Editing a nanobody against a bacterial phenylacetic acid degradation protein

The starting design is a nanobody that rests against the loops of a bacterial phenylacetic acid degradation protein, using all three of its CDR loops and part of its framework. All the structures and binding outcomes described here come from computation, and none has been measured.

Target sequence: MPIYQIDGLTPVVPEESFVHPTAVLIGDVILGKGVYVGPNASLRGDFGRIVVKDGANIQDNCVMHGFPEQDTVVEEDGTYWS

Starting nanobody: QVQLQESGGGLVQAGGSLRLSCAASRSIDSFNATNWYRQPPGMQRELVATIMSDGRTNYADSVKGRFTISRDRARNTVYLQMNSLKPEDTGVYYCNAIQLSGSGIDYDEYWGQGTQVTVSS

Modelled complex:
């Protein structure tokens, strides 16, 4: 799957979520339940933590890169566009 | 080969309702996700709603509270009930289904031909 460990951190993808096979999740990424991650999305948690809360969606082709000292958060039921 | 056929589009005044249908040529239980996308004039497709194999649903912010995705397993059909329609909802609506291979490396993706929804002010 398109899920990659870095620095001992592996993305957390609950069974109750959907990650499109063309999406890429790296490192410190935490998905909630009912999350949809669209085609070609890139969630890069190699620099800071990314949290996608329950029911949120990541639209097609979006890129998200975490930053240190502060979680990058998509709120419950929220939509992320980049 | 899977076929998806959308229906239910049309012209409607703002504030009105439409129900879109997506009839599948195989059991919809075989899909890991079944989605509605829309393509507004001159824009890229965007996800509107998802129903996952376990029945969980997901909605774009712009339609939450107004649109409902549902399914009828007996008819192999997924629906999008669209209420309180706005001119911004105008576009071609596409049904999309994704079936993952058992290994998770390969997948199949199916698209319908689309149905036009036009919301007049």
């Amino acid at each position: 799957m398109p899920i990659y460990q870095i620095d001992g951190l592996t993305p957390v993808v609950p069974e109750e979520s959907f990650v499109h096979p063309t999406a890429v999740l790296i490192g410190d990424v935490i998905l909630g339940k009912g999350v949809y991650v669209g085609p070609n999305a890139s969630l890069r948690g190699d620099f800071g933590r990314i949290v996608v809360k329950d029911g949120a969606n990541i639209q097609d082709n979006c890129v998200m890169h975490g930053f240190p000292e502060q979680d990058t958060v998509v709120e419950e039921d929220g939509t992320y566009w980049s | 080969q899977v076929q998806l056929q959308e229906s239910g589009g049309g012209l409607v005044q703002a504030g009105g309702s439409l129900r879109l249908s997506c009839a599948a040529s195989r059991s919809i239980d075989s899909f890991n996700a079944t989605n509605w996308y829309r393509q507004p004039p001159g824009m890229q497709r965007e996800l509107v709603a998802t129903i996952m194999s376990d029945g969980r649903t997901n909605y774009a912010d712009s339609v939450k509270g107004r649109f409902t995705i549902s399914r009828d397993r007996a008819r192999n059909t997924v629906y999008l009930q669209m209420n309180s329609l706005k001119p911004e909802d105008t576009g071609v609506y596409y049904c999309n289904a994704i079936q993952l291979s058992g290994s998770g490396i390969d997948y199949d993706e199916y698209w319908g031909q689309g149905t036009q929804v036009t919301v007049s002010s």

Residues are numbered sequentially along each chain, not by an antibody scheme. The target's Phe18 is surrounded by the nanobody's Asn32, Ala33, Met52, Ile98 and Leu100. The target's Tyr36 meets CDR1, CDR2 and the framework, and further framework contacts reach its Asp60 and the stretch from Asp77 to Trp81. Each design below edits the template, meaning the best nanobody so far, and is compared with it.

The first design changes isoleucine 98 to threonine, and predicted binding is much weaker. In CDR3, Ile98 packs against the target's Phe18 and His20, whereas the threonine design cannot be placed reliably on the target. A smaller, more polar side chain probably covers these rings less well.

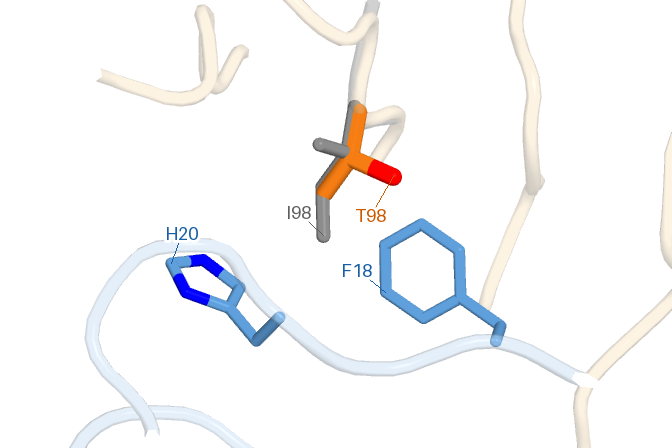
Isoleucine 98 to threonine, overlaid on the template's pose, with the old side chain gray, the new one orange and the target's Phe18 and His20 blue. Only one of the repeated predictions is pictured each time, with dashes for its possible hydrogen bonds; some don't hold up in repeat predictions, and the text doesn't count them.

Changing tyrosine 59 to leucine in CDR2 gives a far poorer predicted binder, with no dependable pose. Tyr59 hydrogen-bonds to the target's Asn57 through its backbone, which leucine could also do, so the contacts do not explain the loss. The ring may support the nanobody's own structure.

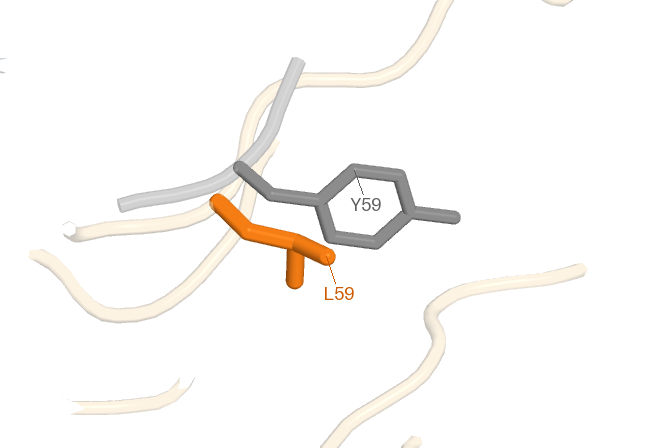
Tyrosine 59 to leucine, with no target residues drawn.

With asparagine 58 changed to leucine, predicted binding is much weaker and the pose is uncertain. This CDR2 asparagine hydrogen-bonds to the target's Asn57 and to the backbone of its Gly34, Gly55 and Ala56, and packs on its Tyr36. Leucine is similar in size but has no amide, so it probably leaves those polar groups without a partner.

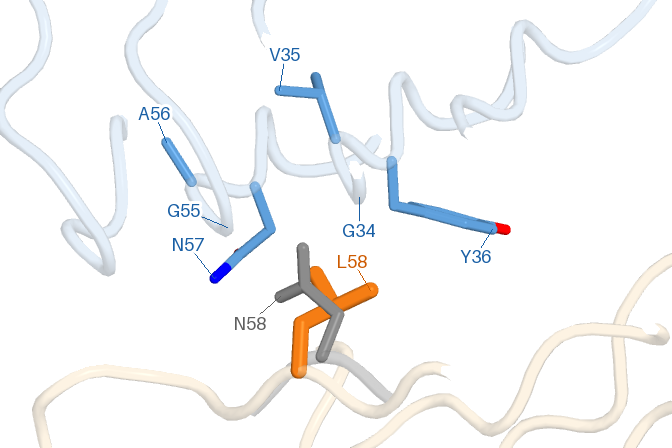
Asparagine 58 to leucine, with the target's Gly34 to Tyr36 and Gly55 to Asn57.

Next, tyrosine 107 to asparagine makes a far poorer predicted binder. The CDR3 tyrosine lies across the target's His20, Pro21 and Thr22, and without it no convincing pose emerges. Aromatic rings stack well on proline and histidine, and a short amide likely cannot replace that broad surface.

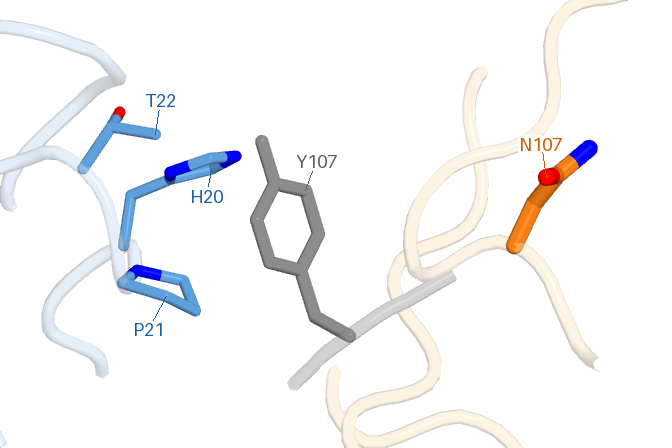
Tyrosine 107 to asparagine, overlaid on the template's pose, with the target's His20, Pro21 and Thr22.

Alanine 33 to proline, in CDR1, leaves predicted binding much weaker. Ala33 touches the target's Phe18, but the proline design has no trustworthy placement. Proline restricts the backbone and removes its amide hydrogen, which may distort the loop. The starting design is still the template.

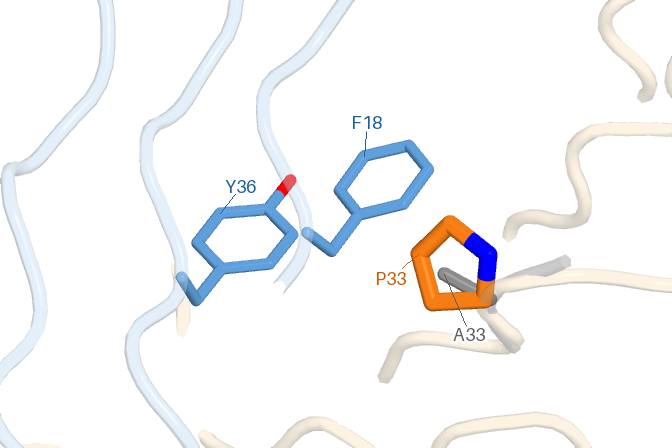
Alanine 33 to proline, overlaid on the template's pose, with the target's Phe18 and Tyr36.

Changing glycine 104 to arginine in CDR3 yields a better predicted binder. Glycine only grazes the target's Met1, while arginine packs against it, possibly through the hydrocarbon part of its long side chain. Arg104 joins the template.

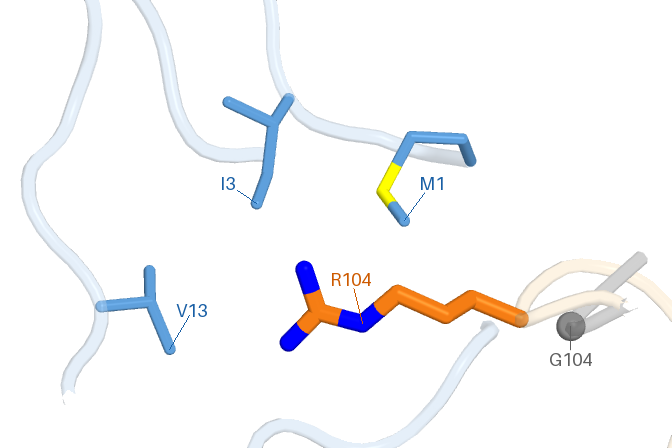
Glycine 104 to arginine, with the target's Met1, Ile3 and Val13.

When alanine 33 is changed to valine, predicted binding is stronger. Both residues pack on the target's Phe18, and valine plausibly offers more nonpolar surface without proline's backbone constraint. The gain comes even though the nanobody's Met52 loses contact with the target's Phe18, and its Ile98 with the target's His20. Val33 is carried forward.

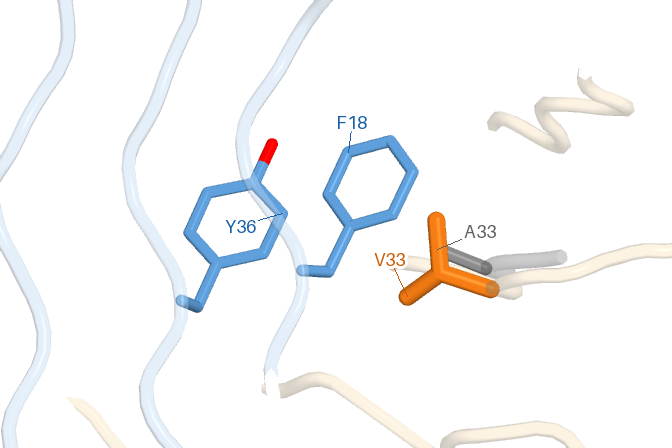
Alanine 33 to valine, with the target's Phe18 and Tyr36.

The design with leucine 100 changed to glutamate is a much poorer predicted binder. Leu100, in CDR3, packs on the target's Phe18 and Pro21, but glutamate holds no lasting contact. The nanobody's Tyr107 also shifts from the target's His20 to its Phe18. A charged group is probably better off in water than against this nonpolar patch.

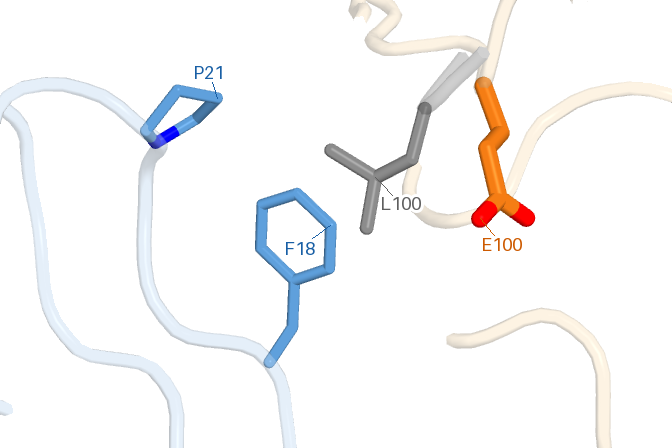
Leucine 100 to glutamate, with the target's Phe18 and Pro21.

Leucine 100 to valine leaves predicted binding about the same. The shorter side chain only brushes the target's Phe18 and Pro21, while the nanobody's Ile98 regains the target's His20. Taken with glutamate, this suggests that nonpolar character matters more here than exact length. The template keeps Leu100.

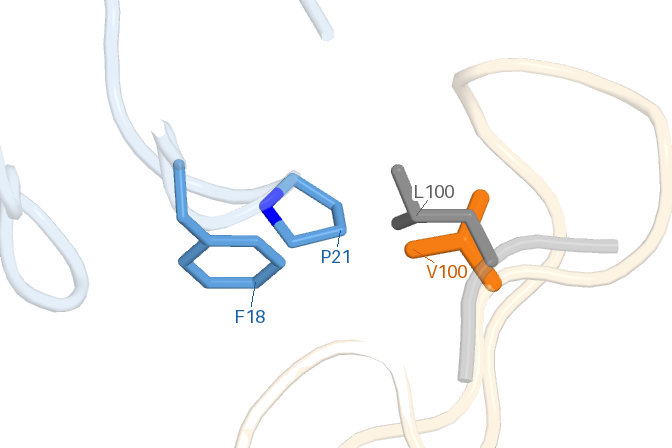
Leucine 100 to valine, with the target's Phe18 and Pro21.

Changing methionine 52 to phenylalanine in CDR2 produces a better predicted binder. In the template, methionine lies against the target's Gly34, Val35 and Tyr36. Phenylalanine keeps the first two, gives up Tyr36, and adds the target's Ser17 and Phe18. Its rigid ring seems to bridge these two stretches of the target well. Phe52 enters the template.

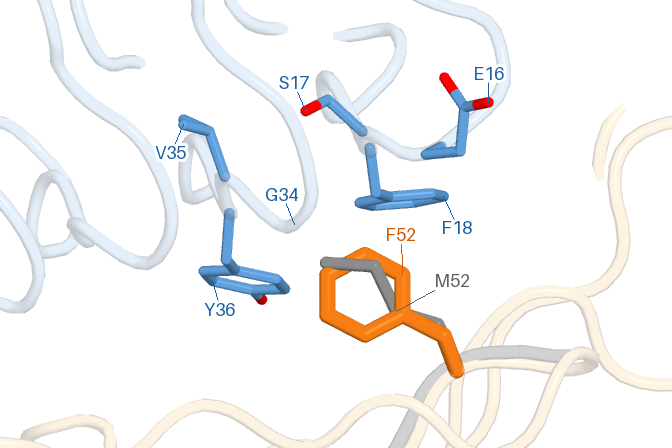
Methionine 52 to phenylalanine, with the target's Glu16 to Phe18 and Gly34 to Tyr36.

After asparagine 35 is changed to aspartate in CDR1, predicted binding is far weaker. Both residues pack on and hydrogen-bond to the target's Tyr36, and the nanobody's Arg56 even gains contact with the target's Lys33. The contacts offer no clear explanation, though burying a negative charge may be costly.

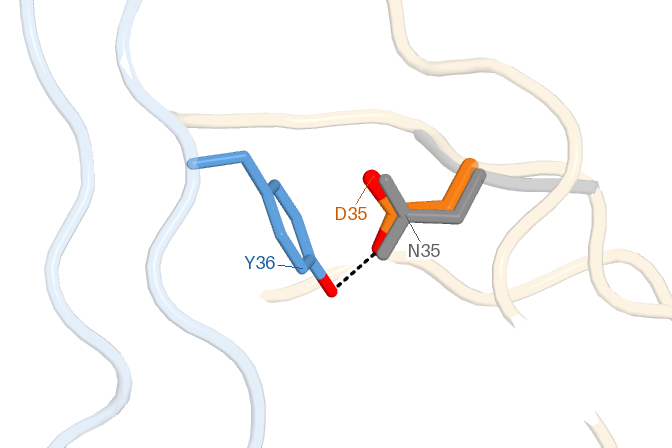
Asparagine 35 to aspartate, with the target's Tyr36.

Phenylalanine 52 to tyrosine gives a much poorer predicted binder. The ring still packs on the target's Ser17, Phe18 and Gly34, though no longer on Val35, and new hydrogen bonds reach the target's backbone from Gly34 to Tyr36. The nanobody's Arg56 and Tyr107 also pick up the target's Gly34 and Thr22, respectively. Added contacts need not help: these bonds may fail to repay the cost of taking a hydroxyl out of water and fitting it in.

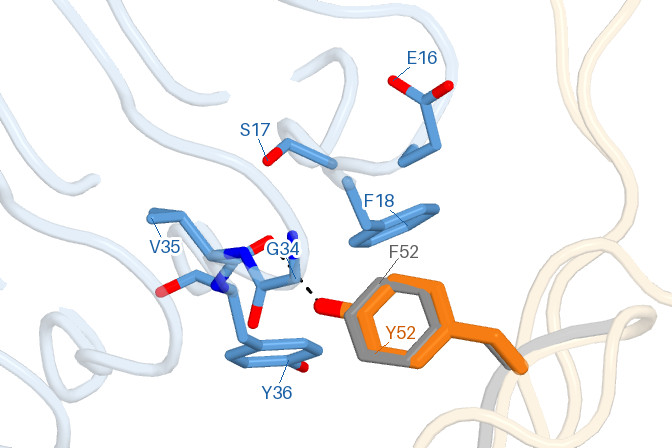
Phenylalanine 52 to tyrosine, with the target's Glu16 to Phe18 and Gly34 to Tyr36.

Predicted binding is also far weaker with phenylalanine 52 changed to threonine. The ring's packing disappears, leaving only a glancing contact with the target's Glu16. The nanobody's Asn35 loses its hydrogen bond to the target's Tyr36, although its Tyr107 gains the target's Thr22. Together, the four residues tried here suggest a site that prefers a large, nonpolar side chain, and Phe52 stays.

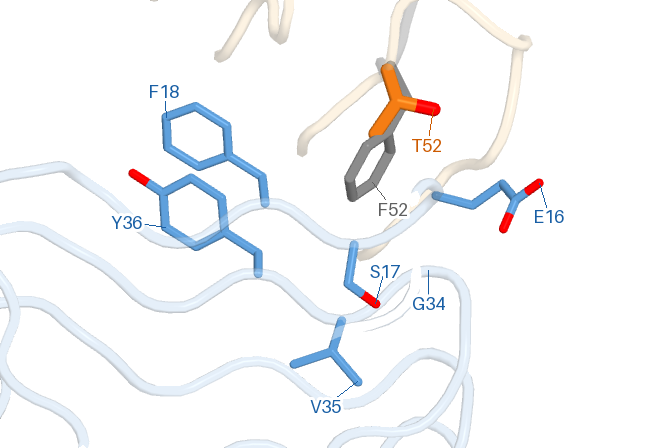
Phenylalanine 52 to threonine, with the target's Glu16 to Phe18 and Gly34 to Tyr36.

Changing asparagine 58 to tyrosine makes a much poorer predicted binder, with no reliable pose. Like leucine, tyrosine lacks the compact amide that bonds to the target's Gly34, Gly55, Ala56 and Asn57. Its hydroxyl sits at the end of a bulky ring and is unlikely to rebuild that network.

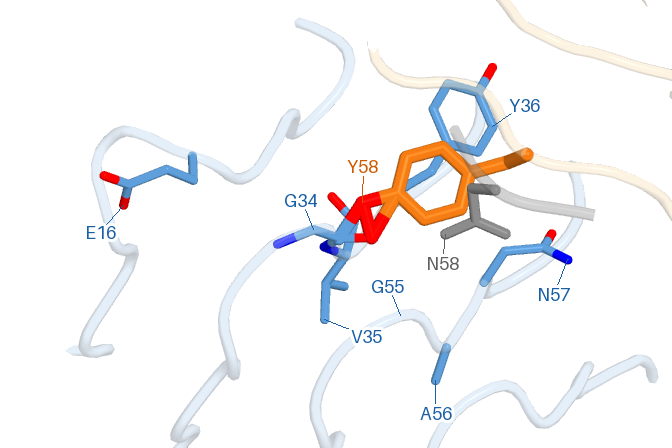
Asparagine 58 to tyrosine, with the target's Glu16, Gly34 to Tyr36 and Gly55 to Asn57.

With asparagine 32 changed to tyrosine in CDR1, predicted binding is much weaker. Asn32 packs on the target's Phe18, while the tyrosine design finds no convincing placement. There may be too little room for another ring on this side of Phe18.

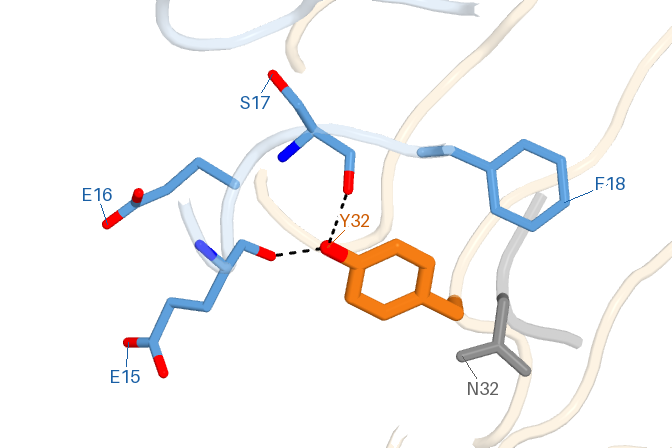
Asparagine 32 to tyrosine, with the target's Glu15 to Phe18.

Returning arginine 104 to glycine leaves predicted binding essentially unchanged. Packing on the target's Met1 gives way to faint contacts with its Met1 and Pro21. The template keeps Arg104, but its earlier benefit is not evident once Val33 and Phe52 are present, so an edit's value may depend on the rest of the design.

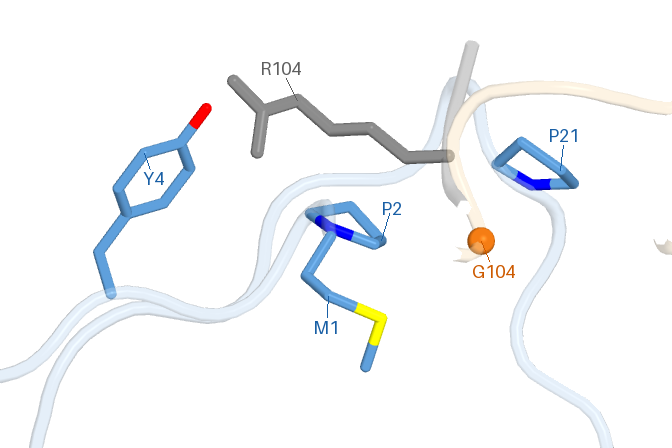
Arginine 104 to glycine, with the target's Met1, Pro2, Tyr4 and Pro21.

The best design overall carries three edits: alanine 33 to valine, methionine 52 to phenylalanine and glycine 104 to arginine. It is a far better predicted binder than the starting design, and its interface is modelled with moderate confidence.

Final nanobody: QVQLQESGGGLVQAGGSLRLSCAASRSIDSFNVTNWYRQPPGMQRELVATIFSDGRTNYADSVKGRFTISRDRARNTVYLQMNSLKPEDTGVYYCNAIQLSGSRIDYDEYWGQGTQVTVSS

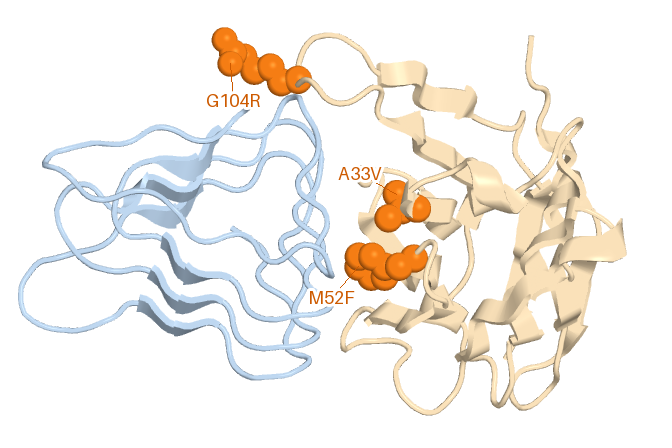
The final complex, with the target pale blue, the nanobody pale orange and the side chains that differ from the start as orange spheres.

For this target, the predictions favor well-fitted nonpolar side chains around its Phe18 and Pro21. On the nanobody, that means valine at 33, phenylalanine at 52, isoleucine at 98, leucine or valine at 100, and the tyrosine ring at 107. They also favor neutral asparagines at 35, facing the target's Tyr36, and at 58, bonding to the target's backbone and Asn57. Asn32 and Tyr59 are best retained, while position 104 accepts arginine or glycine. The framework contacts with the target's Asp60 and Asp77 to Trp81 persist, but the residues making them are untested. The predictions disfavor negative charge at nanobody positions 35 and 100, hydroxyl-bearing replacements at 52 and 98, proline at 33, a bulky ring at 32, and loss of the amide at 58.